Engineer: An arginine stands beside a tyrosine on one strand of this cold-shock protein from Pseudonocardiaceae, and a nanobody is modelled against that face. The target reads: MSTPPEQIPEHAAEQATVYRVADDGSVTVLRDDGLLVDADAAAVAEGGWRLLRPGQRVAVHRDGHGRVTAVRPPAG

The starting nanobody, numbered sequentially rather than by an antibody scheme, reads: DVQLVESGGGLVQPGGSLRLSCAASESSLSSSSMAWYRQGPGEQRELVAVIFTDGEIEYADSVKGRFTISRDNAKNMVYLLMSNLRPEDTAVYYCNRINPEPWGQGTQVTVSS

The predicted pose of the binder on its target:
Amino acid sequence: MSTPPEQIPEHAAEQATVYRVADDGSVTVLRDDGLLVDADAAAVAEGGWRLLRPGQRVAVHRDGHGRVTAVRPPAG
Amino acid sequence: DVQLVESGGGLVQPGGSLRLSCAASESSLSSSSMAWYRQGPGEQRELVAVIFTDGEIEYADSVKGRFTISRDNAKNMVYLLMSNLRPEDTAVYYCNRINPEPWGQGTQVTVSS
Repeated sequence: MSTPPEQIPEHAAEQATVYRVADDGSVTVLRDDGLLVDADAAAVAEGGWRLLRPGQRVAVHRDGHGRVTAVRPPAG
Repeated sequence: DVQLVESGGGLVQPGGSLRLSCAASESSLSSSSMAWYRQGPGEQRELVAVIFTDGEIEYADSVKGRFTISRDNAKNMVYLLMSNLRPEDTAVYYCNRINPEPWGQGTQVTVSS
């Protein structure tokens, strides 16, 4: 008899969709709550993307100052 | 407290115009993309317009052709010119960086016959 793993709510992962990719390597994403968020090129690089394009699903991570630190592939 | 201050709202008849202003007291807006959002009674906050740092502009479909976002970097101001206003444009309007700082109080726009 196996117990399924407990699902832990993800409080840090902001689900979003890439809205615009800028020439300087930064991106703008549209969060599922309808707000735009910018992520600079360093945050994009943290996700290891070779080529990020509009319409792609992403997870946005922030530091303790609210600054976006990473744009990563969504969990799962 | 550093905050963005919205102004220029008011009561206007359908078909009227208003210009909203967005000011920041301590930080330059020129290095950030800026957006206007609005929230009507009982509604979710929705994006209205965005002006990116490279000058590109996007609008929500519902306001395209009626609203104009602009920026004056020398005055550290962002504006939203609203024309041909309709009752469904009634909302509190907020500006913010798209990596948002705390929300300001917003400015009320009421379009009423």

How do they meet?

Analyst: All structures and outcomes here are computed, and experiments might disagree. In the binder's CDR2, F52 lies against target Y19, R20 and T28, while D54 forms a salt bridge with R20. Binder framework residues Y37, L47 and W103 cover target L35 and L36, and CDR3 reaches target D38. Each mutant is compared with the working design, the best so far.

Engineer: Were the binder to carry S33D+F52Y, how would it fare?

Analyst: Likely far worse, with no reliable pose. Binder S33, in CDR1, only grazes target D38, so an aspartate there could repel it. Tyrosine adds a hydroxyl to the ring lying on target Y19, R20 and T28. Either change could be responsible.

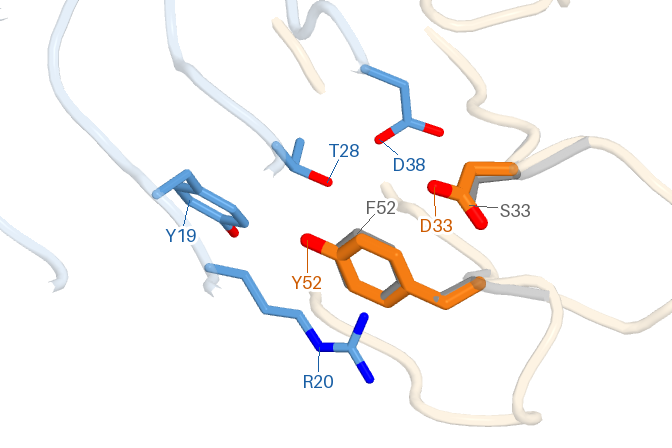
S33D+F52Y laid onto the earlier pose near target Y19, R20, T28 and D38, with old side chains gray, new ones orange and target residues blue. Dashes in these pictures mark polar contacts in a single prediction; the discussion ignores those that don't recur across predictions.

Engineer: Does D54H+E56K bind less or more avidly?

Analyst: Less avidly, by prediction, and its placement is uncertain. Binder D54 pairs with target R20, and E56 rests against the same arginine. Removing both acids and adding a lysine probably makes CDR2 unwelcoming to that positive charge.

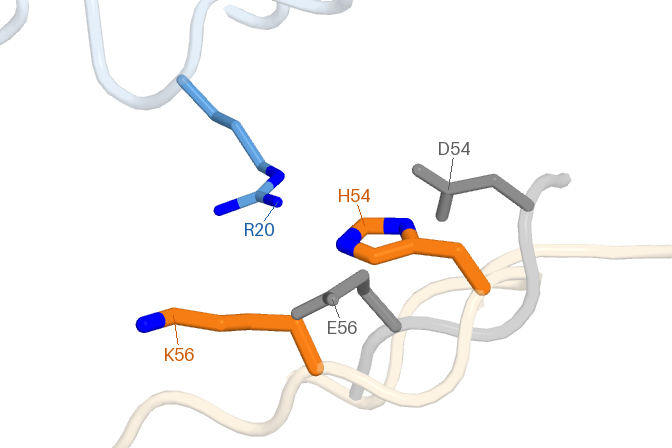
D54H+E56K beside target R20.

Engineer: Does E58Y+I98T hold on more tightly?

Analyst: Seemingly not; its predicted grip stays similar. Tyrosine at CDR2 position 58 touches target Y19, as glutamate does. In CDR3, threonine keeps the isoleucine's contacts with target L36 and D38 but loses T28. Neither change is kept.

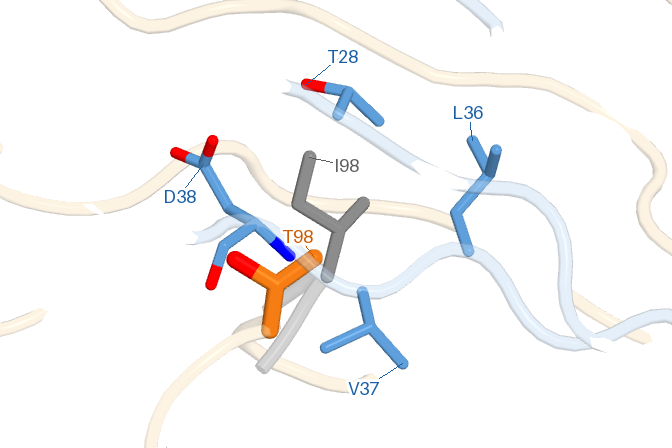
I98T with target T28, L36, V37 and D38.

Engineer: If E56L+E58I were made, would binding suffer?

Analyst: No, it is expected to hold steady. Leucine takes over the contact with target R20, and isoleucine the one with Y19. That suggests neither glutamate's charge is essential at this stage. The starting sequence remains the working design.

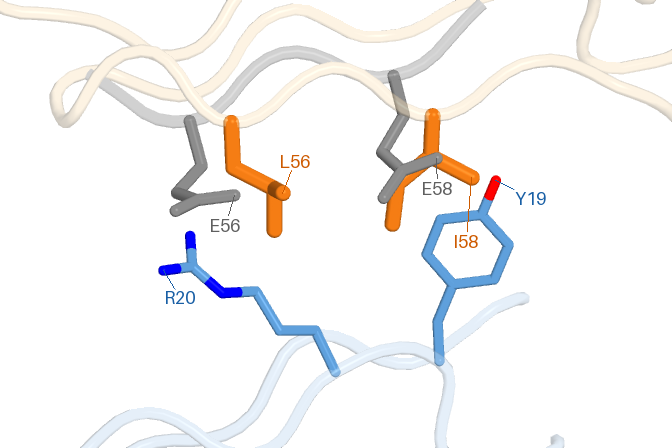
E56L+E58I beside target Y19 and R20.

Engineer: How would a binder with S33N+I98V fare?

Analyst: Likely better, and it becomes the working design. Where serine hardly reaches target D38, the longer asparagine hydrogen-bonds to it, a neutral donor meeting an acid. Valine at 98 keeps target L36 and D38 and trades T28 for V37. The new bond is a plausible cause, but the two changes arrive together.

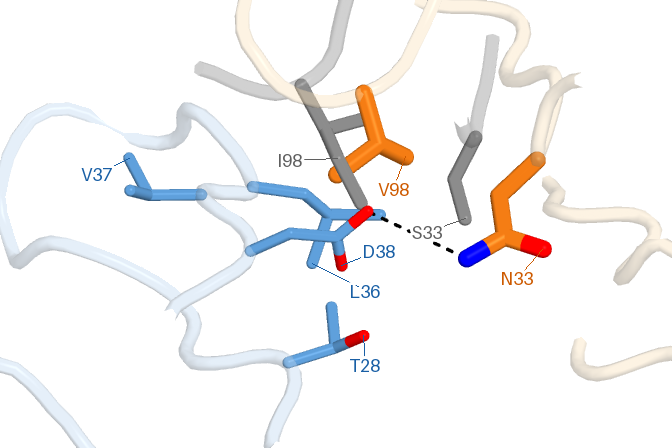
S33N+I98V with target T28, L36, V37 and D38.

Engineer: Is A35V+F52E a less or more avid binder?

Analyst: Much less avid in the prediction, which finds no dependable pose. Glutamate might seem a match for target R20, but it removes the broad ring that also covers Y19 and T28. Binder A35, in CDR1, only brushes target L36, and valine adds bulk there. I suspect the lost ring, without being able to separate them.

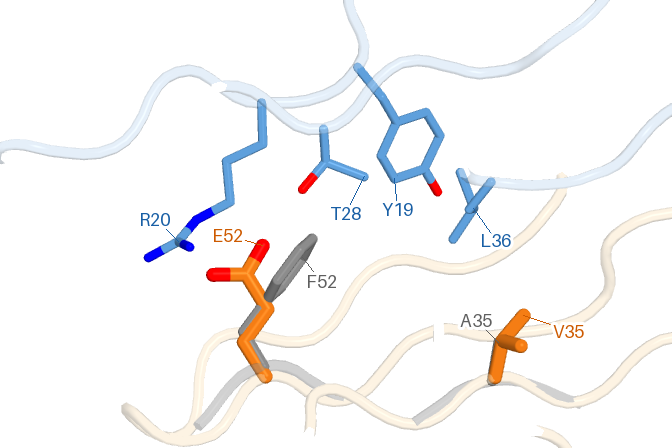
A35V+F52E laid onto the earlier pose near target Y19, R20, T28 and L36.

Engineer: Does E58M+E101R grip the target more tightly?

Analyst: Seemingly yes, in the model, so both changes are carried forward. Glutamate at 58 touches target Y19, whereas the flexible, nonpolar methionine lies against both Y19 and R20. CDR3 position 101 has no lasting contact before or after, though binder N99 now also touches target V37. Methionine's reach may help, but so might the shift in charge.

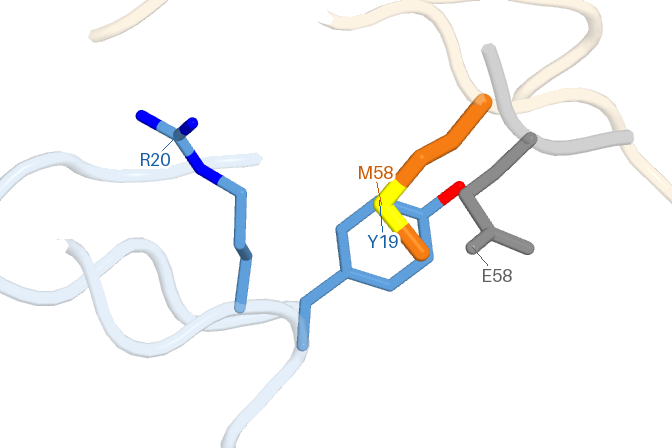
E58M beside target Y19 and R20.

Engineer: Would binding suffer with N99S+P100H?

Analyst: No, it is predicted to improve, and this becomes the working design. In CDR3, N99 touches target V37 and D38 and hydrogen-bonds to the backbones of L36 and D38. Serine keeps only the bond to the D38 backbone. Proline skims target L35 and L36, while histidine has no stable partner. These contacts don't explain the gain.

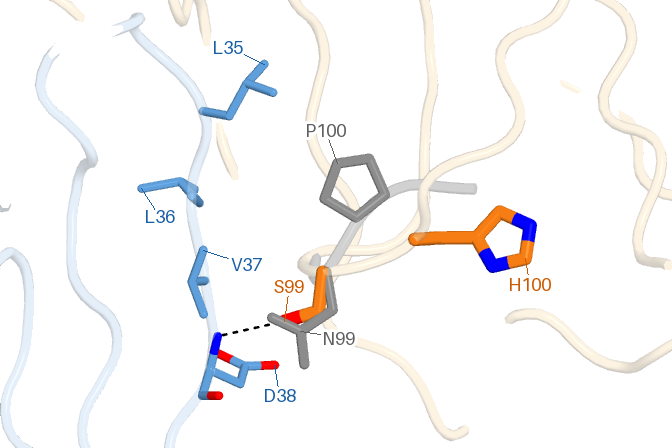
N99S+P100H near target L35, L36, V37 and D38.

Engineer: Were it to carry D54E+S99K, how would it compare?

Analyst: Likely far worse. Glutamate at 54 preserves the salt bridge with target R20, and binder E56 gains packing against that arginine. Lysine at 99, however, loses serine's bond to the target D38 backbone and finds no substitute. That points toward the lysine, although the longer acid may also cost something.

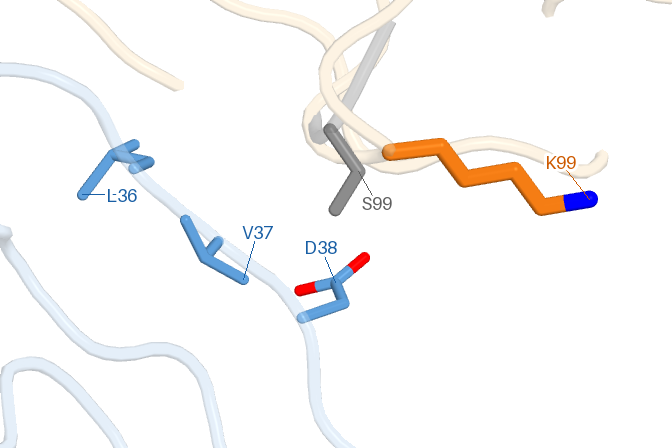
S99K near target L36, V37 and D38.

Engineer: Does S31T+S32H bind less or more avidly?

Analyst: About equally, as modelled. Neither CDR1 position makes a persistent contact with the target, before or after. Elsewhere, binder framework Q44 loses a hydrogen bond to the backbone of target D33, with no evident net cost. The working design stays.

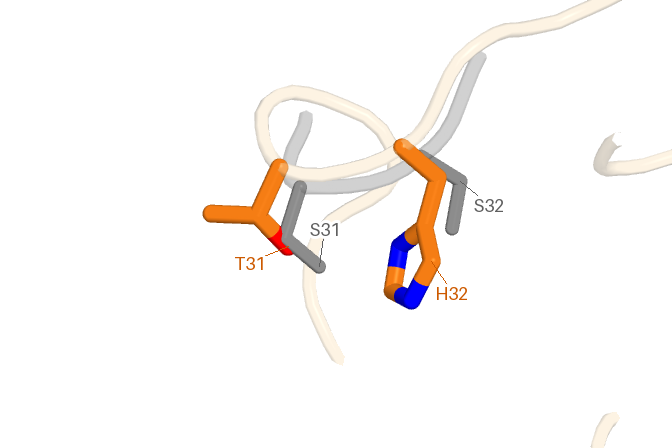
S31T+S32H, with no target residue close enough to be drawn.

Engineer: Does D54S+S99K hold on more tightly?

Analyst: Seemingly not; its predicted grip loosens sharply, and no pose is trustworthy. Serine cannot replace the charge that binder D54 offers target R20, and lysine again replaces the serine bonded to the target D38 backbone. Both mutants with K99 fare badly, but both also alter position 54.

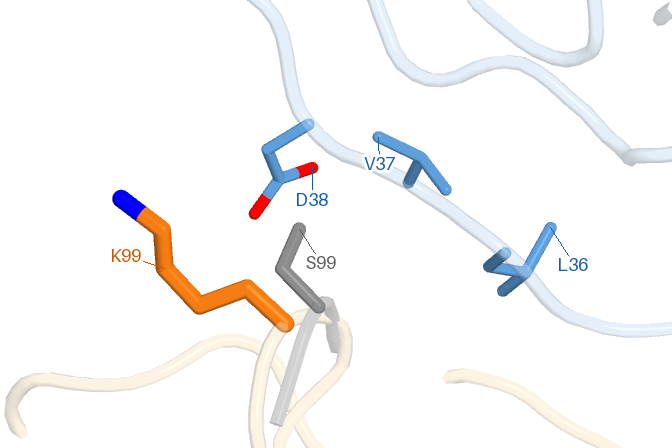
S99K laid onto the earlier pose near target L36, V37 and D38.

Engineer: If V50M+R101K were made, would binding suffer?

Analyst: Yes, it is expected to suffer heavily, and the model cannot settle on a placement. Binder V50, in CDR2, nestles against target Y19 and L36, where a longer methionine may not fit. Binder R101 lies near the like charge of target R62, and lysine keeps that charge, so it looks the milder change.

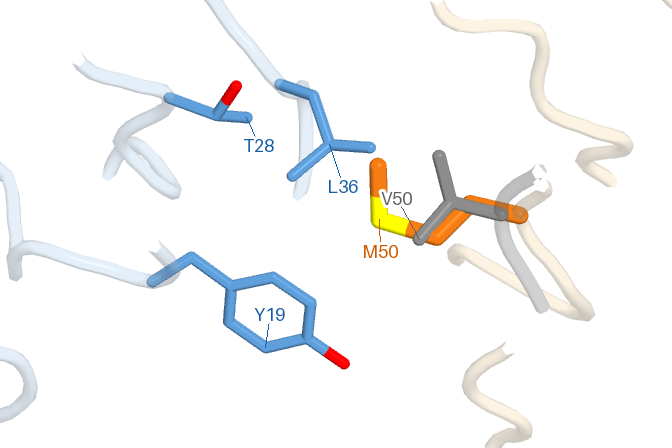
V50M among target Y19, T28 and L36.

Engineer: How would D54Y+E56L fare against the working design?

Analyst: Likely far worse. By now, binder D54 and E56 both form salt bridges with target R20. Tyrosine makes no lasting contact, and leucine merely rests against the arginine, so both bridges go. E56L was tolerated earlier with D54 present, which suggests that position 54 matters more, or that at least one acid must stay.

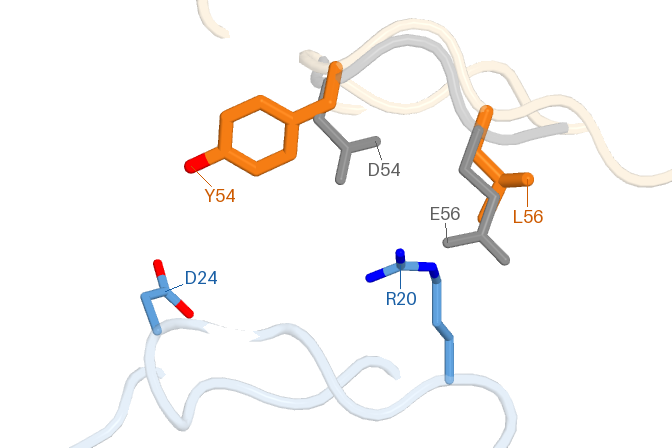
D54Y+E56L near target R20 and D24.

Engineer: Is F52W+R101K less or more avid?

Analyst: Equally avid, by prediction, so it isn't adopted. Tryptophan covers target Y19, R20 and T28 as phenylalanine does, and adds a hydrogen bond to T28. Binder E56 gains packing on R20, while V50 loses Y19. Lysine at 101 has no regular partner, where arginine sits near target R62. Its being tolerated here makes V50M the likelier cause of the earlier loss.

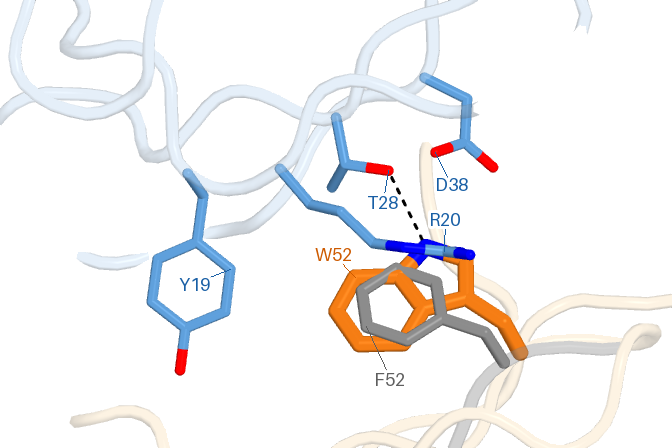
F52W with target Y19, R20, T28 and D38.

Engineer: Does F52L+E56D take a tighter hold?

Analyst: Seemingly not; the modelled hold is much looser, with no convincing pose. Leucine is hydrophobic but lacks the flat face that phenylalanine presents to target Y19, R20 and T28. Aspartate keeps the charge at 56, yet may be too short for the salt bridge to R20.

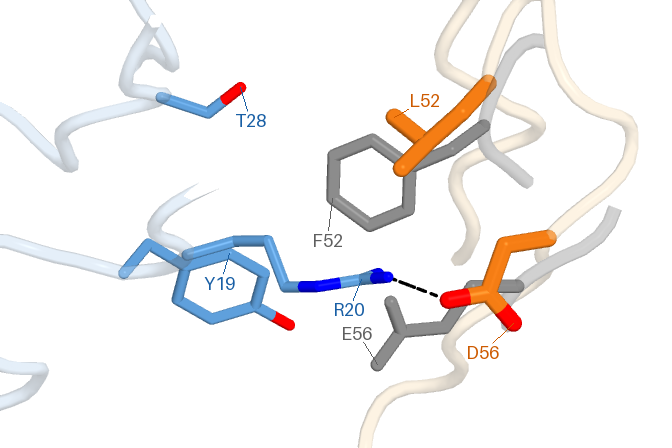
F52L+E56D beside target Y19, R20 and T28.

Engineer: Would F52L+Y59L make binding suffer?

Analyst: Yes, severely in the prediction, and again the placement is unreliable. Binder Y59, in CDR2, makes only glancing contact with target Y19, though it could support the nanobody's own fold. E56 is intact this time, so the shared loss of the F52 ring is the simplest reading of both mutants.

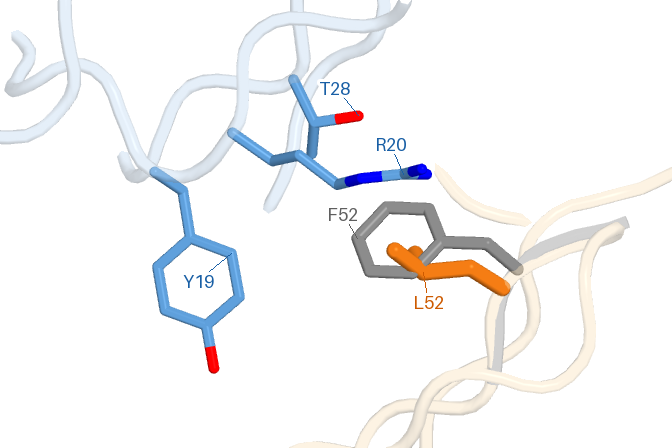
F52L against target Y19, R20 and T28.

Engineer: Were the binder to carry V50M+V98Y, how would it do?

Analyst: Likely far worse, with no well-defined pose. Binder V50 sits against target Y19 and L36, and V98 against L36, V37 and D38. Enlarging both probably crowds the space around L36. Since V50M also appears in another poor mutant, the tyrosine's share is unclear.

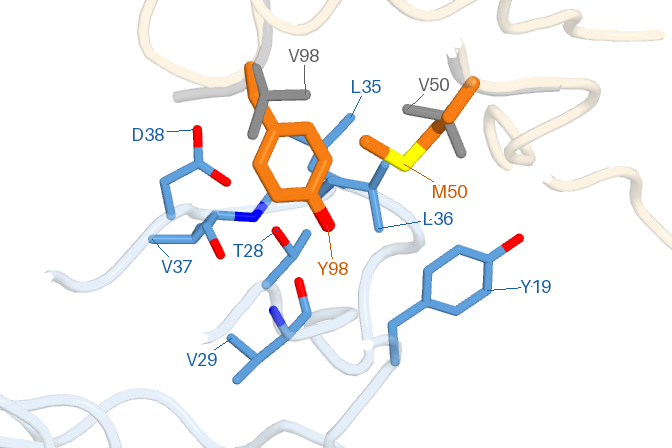
V50M+V98Y laid onto the earlier pose near target Y19, T28, L36, V37 and D38.

Engineer: Does N33L+F52I bind less or more avidly?

Analyst: Far less avidly, as computed, and it cannot be placed with confidence. Leucine cannot make asparagine's hydrogen bond to target D38, and branched isoleucine replaces the ring on target Y19, R20 and T28. Either loss could account for it.

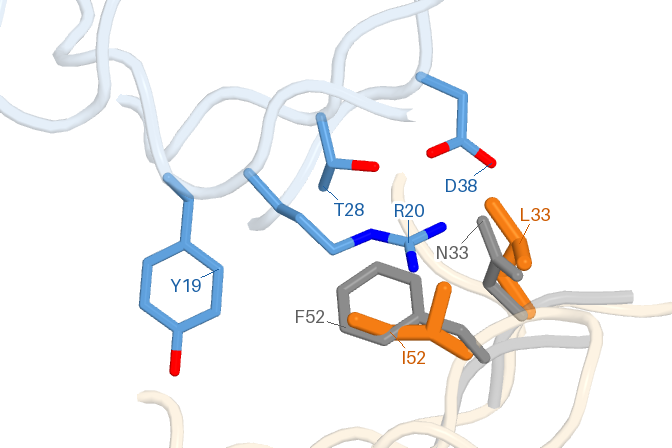
N33L+F52I laid onto the earlier pose near target Y19, R20, T28 and D38.

Engineer: Which design comes out best overall?

Analyst: The one carrying S33N+E58M+I98V+N99S+P100H+E101R. It is predicted to bind far better than the start, with moderate confidence in its interface. Its sequence is: DVQLVESGGGLVQPGGSLRLSCAASESSLSSSNMAWYRQGPGEQRELVAVIFTDGEIMYADSVKGRFTISRDNAKNMVYLLMSNLRPEDTAVYYCNRVSHRPWGQGTQVTVSS

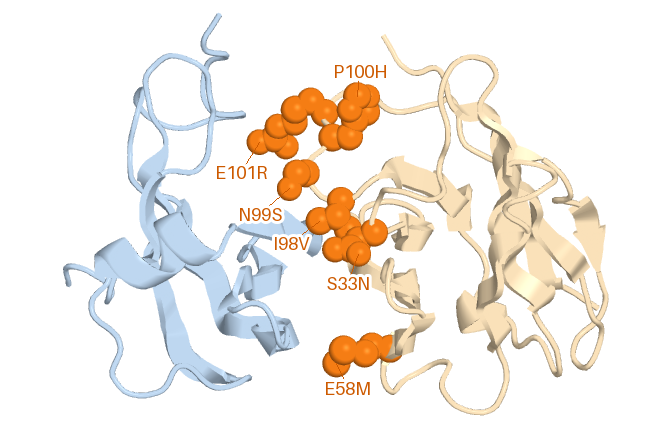
The whole final complex, with the target pale blue, the binder pale orange and side chains that differ from the start as orange spheres.

Engineer: What does this target want from a binder?

Analyst: Since every mutant pairs two changes, single-position preferences are inferences. Over target Y19, R20 and T28, the predictions favor phenylalanine at binder position 52, with tryptophan tolerated. Mutants with aliphatic or acidic residues there fare badly, as does the one with tyrosine, which also carries S33D. Target R20 favors nearby acids, especially binder D54, supported by E56, and M58 suits the surface of Y19 and R20.

Target D38 is best served by neutral hydrogen-bond donors: binder N33 for the acid and S99 for its backbone. Around target L36, the predictions favor compact valines at binder 50 and 98. Binder framework Y37, R45, L47 and W103 cover the target's L35 and L36 patch, and Q44 reaches the target's D33, though none of these is varied.

The predictions argue against losing the ring at binder 52, stripping the acids facing target R20, adding bulk at binder 50, putting lysine at 99, and placing an acid or leucine at 33.